# Redesigning a minibinder against DNA-binding protein HU

The target, DNA-binding protein HU from the Terrabacteria group: MNKDDLVSYVAEETGTFKKDIKGIVDAVLAGIERGLVVDGKVTLRRFGNFVIKQRASRKARNPQTGETVYVPAKSVPIFKPSENLKEVVK

The starting minibinder: SSMSLKELRARAARLVAEAEELLNFLDPEIGEEMQDKLDVIMLSMEDNVNNKKGMADVVQDGMDLIPEMKQKYMEQEAALAAAQAHHQ

Predicted complex (target, then binder):
Amino acid sequence: MNKDDLVSYVAEETGTFKKDIKGIVDAVLAGIERGLVVDGKVTLRRFGNFVIKQRASRKARNPQTGETVYVPAKSVPIFKPSENLKEVVK
Amino acid sequence: SSMSLKELRARAARLVAEAEELLNFLDPEIGEEMQDKLDVIMLSMEDNVNNKKGMADVVQDGMDLIPEMKQKYMEQEAALAAAQAHHQ
């Protein structure tokens, strides 16, 4: 299922024009991005959390030479599913 | 299992520490994949600090992750050894 399929599903479920639903879905995704940038976290009860995780630099192994290399520090977005979401996919 | 919350927290912390150490021995790409999984476990550990059932699930997730990381390490080391033997 891609974004267009999701928009079509929501349009059918709500009896709302697909064009209008697309605009709402785009705004939801933009809201999640903004919440991550501004707050570092977006909590969607019963669905999951989007969180910015700070990763320190660490060692790693070059697979060709076996030598130690370093992975630089970075910020990553992480999605942690809720217990409700985990149960749905069982 | 039927361990206390305090015992489950300690076990989760040890599993996280072991996983963090294993990351130092994996190639960067495999290490990033494993770290994605570990980060979810660590977030779950924070969320479940006072929830015995939730902490037991964290421990199980850590117990599942460690063997996967060790298998990746063994595969990586075997490939490196084979490549070095060919070089001779």

Every structure and binding outcome here is computed, not measured.

## L26Q + E32R

In the starting design, which is the current lead, loop residue L26 forms a backbone hydrogen bond with target R61, and E32 makes salt bridges to target R55, R58 and K74. How does a candidate with glutamine and arginine there fare?

The pair is predicted to be severely damaging, and no reliable complex emerges. Arginine among three positive residues probably meets repulsion, though L26Q may share the blame.

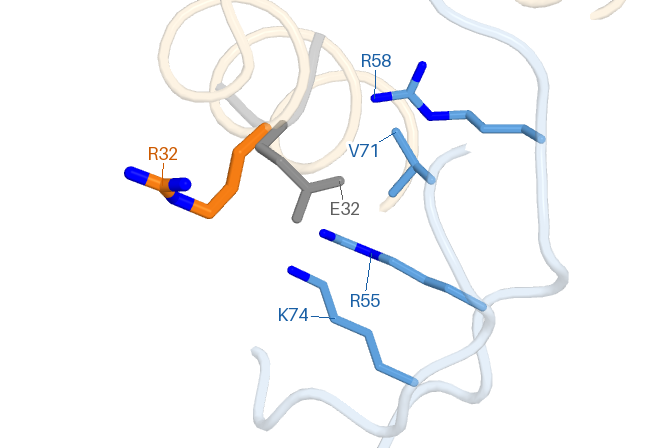
E32R overlaid on the earlier pose near R55, R58 and K74, with the old side chain gray, the new one orange and target residues blue. Each close-up shows one of several predicted models, with close polar atoms joined by dashes; the text goes by what most predictions agree on, which may be fewer bonds.

## L43V + D47G

On the binder's second helix, L43 rests against target V51, I78 and K80, while D47 pairs with K80. What happens when both shrink?

Severe damage is predicted, with the binding position left uncertain. Valine has less nonpolar reach and glycine cannot form a salt bridge; either loss could matter.

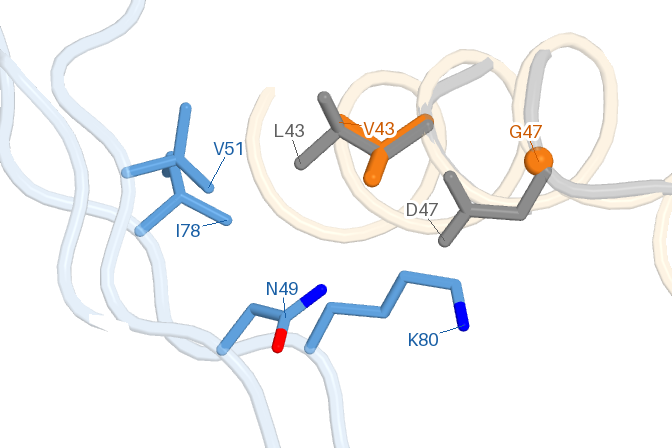
L43V + D47G overlaid on the earlier pose beside target V51, I78 and K80.

## D39E

Binder D39 lies against target K53 and I78 and forms a salt bridge with R55. Does a longer acid change anything?

This replacement is predicted to be tolerated. E39 keeps the bridge and packs against K53 and R55, although both it and binder L43 lose I78. Retaining the charge may be what counts.

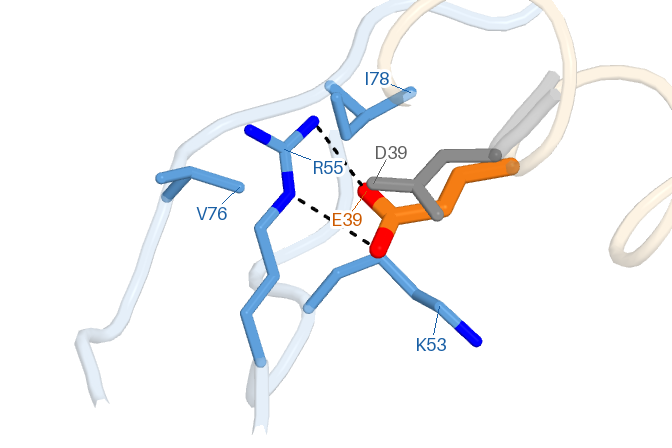
D39E with target K53, R55 and I78.

## L26I

Binder L26 bonds to target R61 through its backbone. What does its isomer, isoleucine, do?

The swap is predicted to be highly damaging, leaving no dependable pose. The contacts do not explain this, but branching close to the backbone might distort the loop.

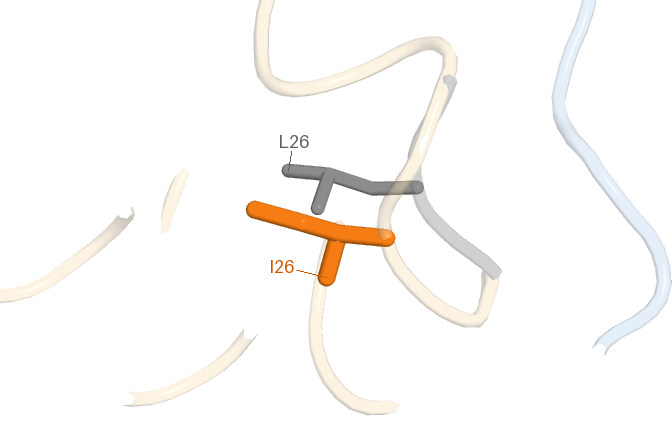
L26I, with no target residue near enough to draw.

## D39N + L43E

Binder D39 pairs with target R55, and L43 covers target V51 and I78. What if the first loses its charge and the second gains one?

The combination is predicted to be very damaging, and the binder's placement becomes doubtful. Removing a salt bridge and pressing an acid onto nonpolar residues are both plausible causes.

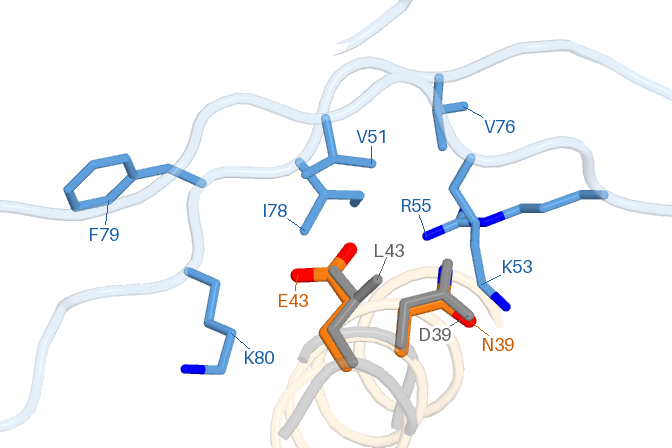
D39N + L43E overlaid on the earlier pose near target V51, R55, I78 and K80.

## F25M + L43F

Binder F25, ending the first helix, grazes target R61, while L43 contacts target V51, I78 and K80. How do methionine and phenylalanine compare?

Together they are predicted to be damaging. M25 still only grazes R61. F43 adds target K53, but binder D39 loses I78. The ring may crowd this patch, though its effect is not isolated.

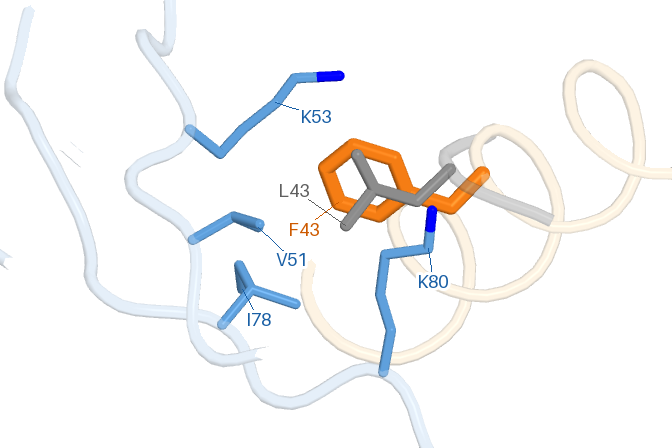
L43F among target V51, K53, I78 and K80.

## E32D

Binder E32, on the second helix, bridges target R55, R58 and K74. What follows from shortening it by one carbon?

The replacement is predicted to be advantageous, and this candidate becomes the current lead. D32 keeps R58 and K74 but releases R55, while binder L43 gains target K53. A shorter acid may let the helix sit better despite the lost bridge.

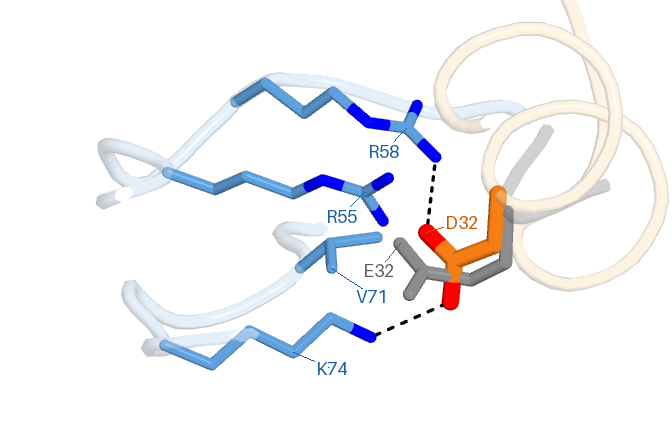
E32D beside target R55, R58 and K74.

## F25D

Binder F25 only brushes target R61. Does an acid make a difference there?

Aspartate is predicted to be tolerated, leaving the current lead in place. D25 also just brushes R61, and binder P28 picks up target V69. Position 25 seems too peripheral for its charge to count.

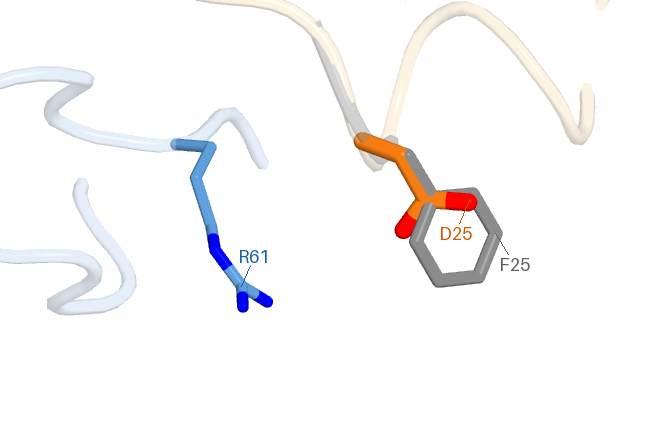
F25D near target R61.

## L23Y + Q35I

Binder L23, on the first helix, packs against target R58 and shares a hydrogen bond with it involving the backbone. Q35, on the second, also hydrogen-bonds to R58 and leans on target R55. How do tyrosine and isoleucine fare?

They are predicted to be severely damaging, and no convincing arrangement remains. Isoleucine cannot supply glutamine's side-chain hydrogen bond, and tyrosine may crowd R58.

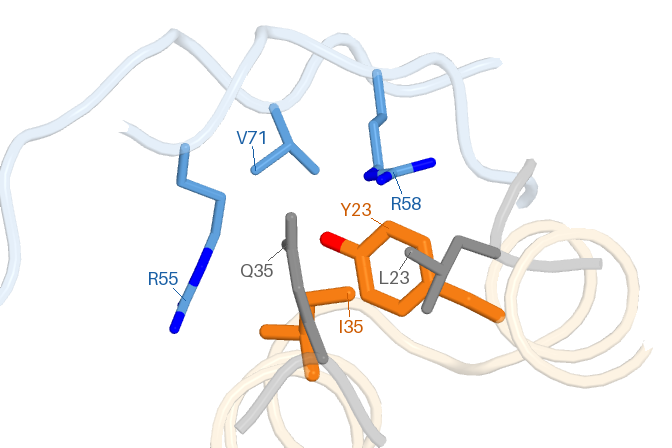
L23Y + Q35I with target R55, R58 and V71.

## E77A

On the binder's third helix, E77 forms a salt bridge with target R61. What does trimming it to alanine do?

The model predicts that this is tolerated, and the current lead stays. A77 makes no lasting contact, binder F25 settles against R61, and binder D57 approaches the like-charged target E83. The bridge appears dispensable.

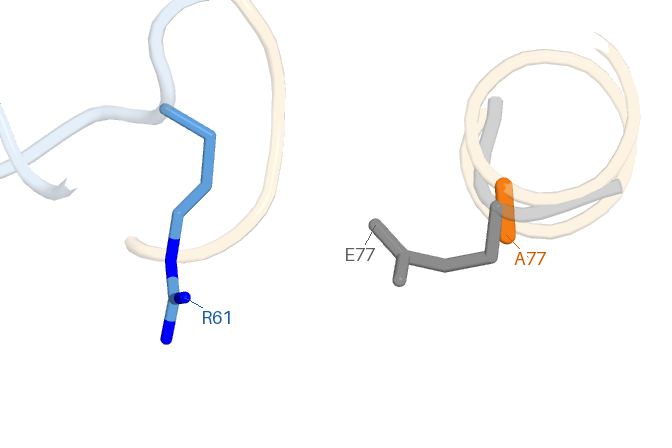
E77A and target R61.

## G31A

Binder G31, in the second helix, lightly touches target R58. What is the effect of adding a methyl group?

It is predicted to be highly damaging. A31 still hardly touches R58, and binder L43 loses target K53. Such small changes explain little, although glycine may permit a close approach that alanine hinders.

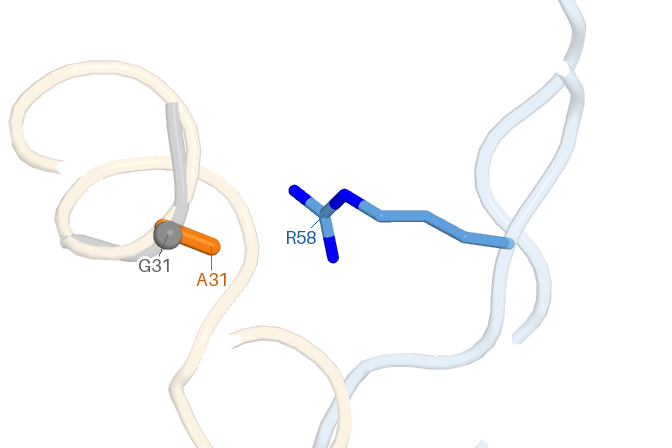
G31A next to target R58.

## P28I + G31A

Binder P28 starts the second helix, packing against target A60 and V71 with a backbone hydrogen bond to target R58, which G31 skims. What if isoleucine at 28 accompanies alanine at 31?

This candidate is predicted to be damaging, though less so than G31A alone. I28 keeps the packing but bonds to the backbone of target R61, and A31 skims R58 and A60. Binder D27 gains a bridge to R61, while binder L23 loses its bond to R58, D32 its bridge to target K74, and L43 its contact with target K80. A shifted fit may partly accommodate the alanine.

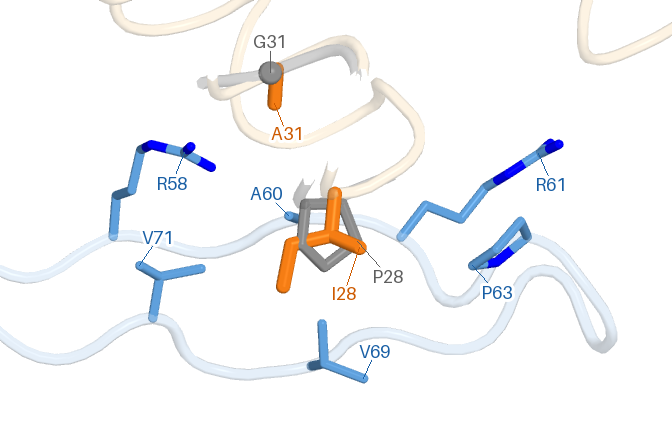
P28I + G31A with target R58, A60, R61 and V71.

## L26W + D27M

In the binder's loop, L26 bonds to the backbone of target R61 and D27 rests on target P63. How do larger nonpolar residues behave here?

Heavy damage is predicted, with no trustworthy pose. L26I already suggests that position 26 is sensitive, so tryptophan may disrupt the loop, but methionine could contribute.

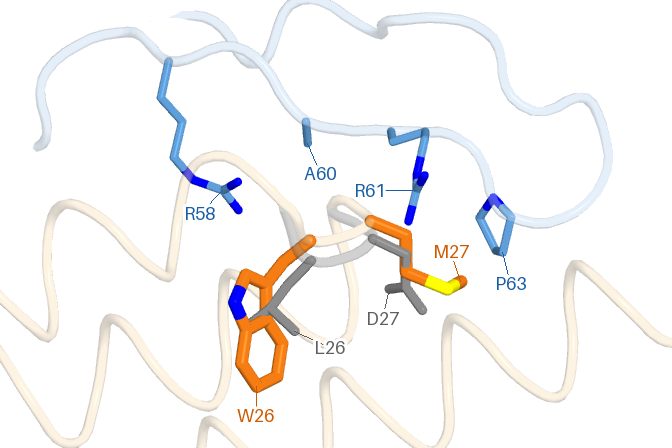
L26W + D27M near target R58, A60, R61 and P63.

## D27S + A83L

Binder D27 contacts target P63, whereas A83, on the third helix, has no consistent partner. What do serine and leucine bring?

The pair is predicted to be advantageous and becomes the current lead, retaining E32D. S27 stays on P63, and L83 reaches target Q64, as does binder L80. Binder N24 gains a hydrogen bond to the backbone of target K59, and P28 adds target V69. Broader coverage of the target's loop may help, but neither replacement can be credited alone.

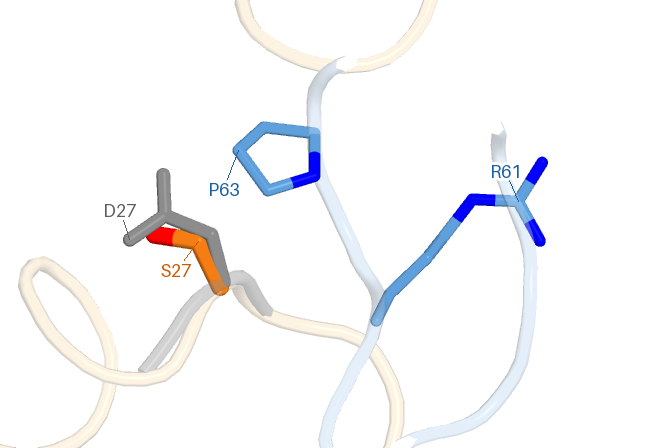
D27S beside target R61 and P63.

## F25V

Binder F25 has only glancing contact with target R61. Does a smaller, branched residue matter?

Valine is predicted to be tolerated and is not carried forward. V25 remains marginal to R61, again suggesting a permissive position. Binder N24 loses its bond to target K59 at no apparent cost.

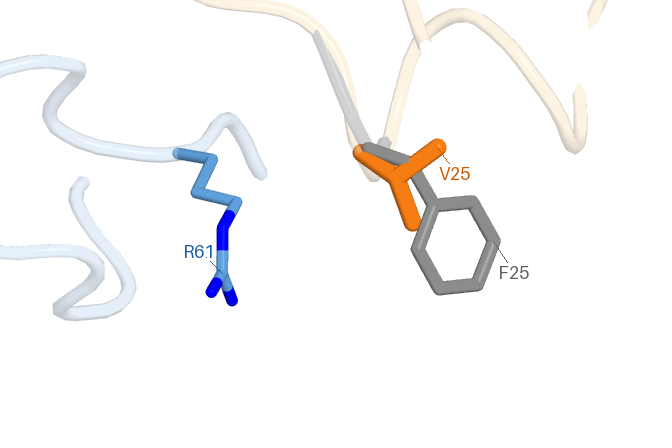
F25V near target R61.

## S27D + E77W

Binder S27 sits on target P63, and E77 packs against and pairs with target R61. What comes of restoring aspartate while introducing tryptophan?

These replacements are predicted to be damaging. D27 keeps P63, but W77 finds no stable partner. Binder N24 loses its bond to target K59, and binder D57 nears target E83. Since E77A is tolerated in an earlier lead, the lost bridge is probably not the whole cause; the reversal at 27 or tryptophan's bulk may matter.

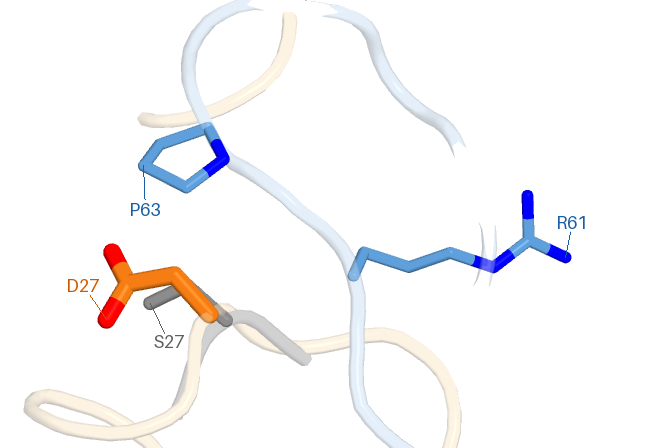
S27D with target R61 and P63.

## D36K

Binder D36, midway along the second helix, forms a salt bridge with target R55. What does reversing its charge do?

Lysine is predicted to be severely damaging. K36 scarcely contacts R55, probably because attraction has turned into repulsion on this positive surface.

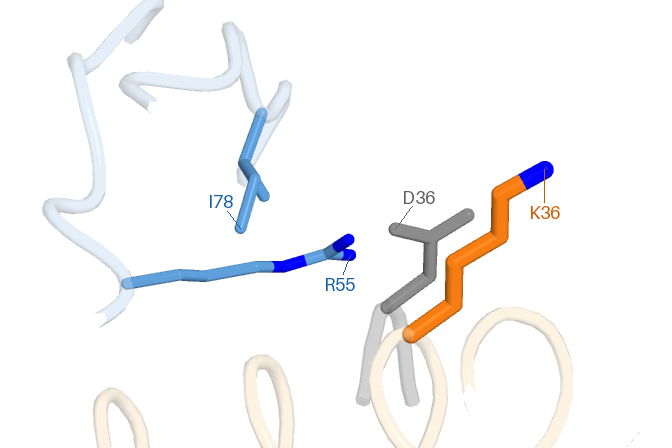
D36K near target R55 and I78.

## L80D

Binder L80, on the third helix, lies against Q64 and T65 in the target's loop. How does aspartate compare?

The replacement is predicted to be damaging. D80 merely brushes target P63 and Q64. Binder L83 loses Q64, E77 stops packing on target R61, and N24 loses its bond to target K59. A short, charged side chain apparently cannot supply leucine's packing surface.

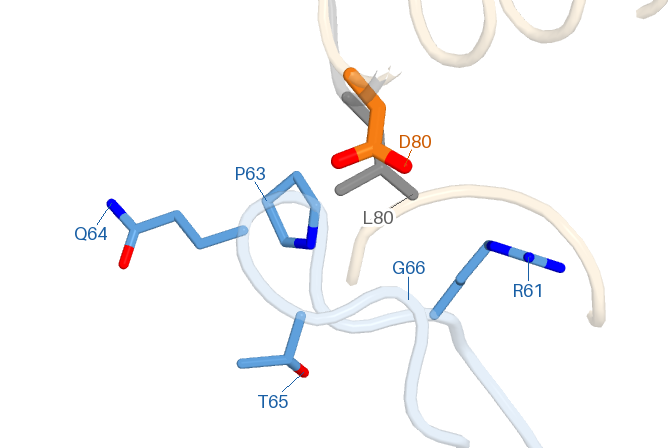
L80D beside target P63, Q64 and T65.

## What HU wants from a binder

The best design carries E32D + D27S + A83L and is predicted to bind far better than the start, with a confidently modelled interface.

Its sequence: SSMSLKELRARAARLVAEAEELLNFLSPEIGDEMQDKLDVIMLSMEDNVNNKKGMADVVQDGMDLIPEMKQKYMEQEAALAALQAHHQ

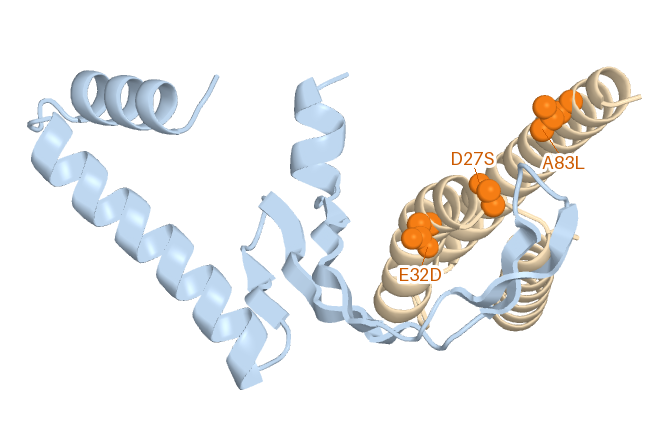
The final complex, with the target pale blue, the binder pale orange and the changed side chains as orange spheres.

The predictions favor an acidic second helix facing the target's positive strands. Binder position 32 does best with aspartate, pairing with target R58 and K74. Position 36 favors its acid beside target R55, and 39 accepts either acid. D47 pairs with target K80, though its contribution is not isolated.

Around these charges, the models favor leucine at binder 43 over target V51 and I78, and leucine at 80 against target Q64 and T65, with S27 and L83 supported as a pair. They also favor keeping binder L26 and G31 and, on evidence from a joint replacement, L23 and Q35 around target R58. Binder position 25 is permissive, and 77 accepts alanine.

The changes that the predictions disfavor are positive charge near target R55 and R58, acids in place of the packing leucines, and even modest alterations at binder positions 26 and 31.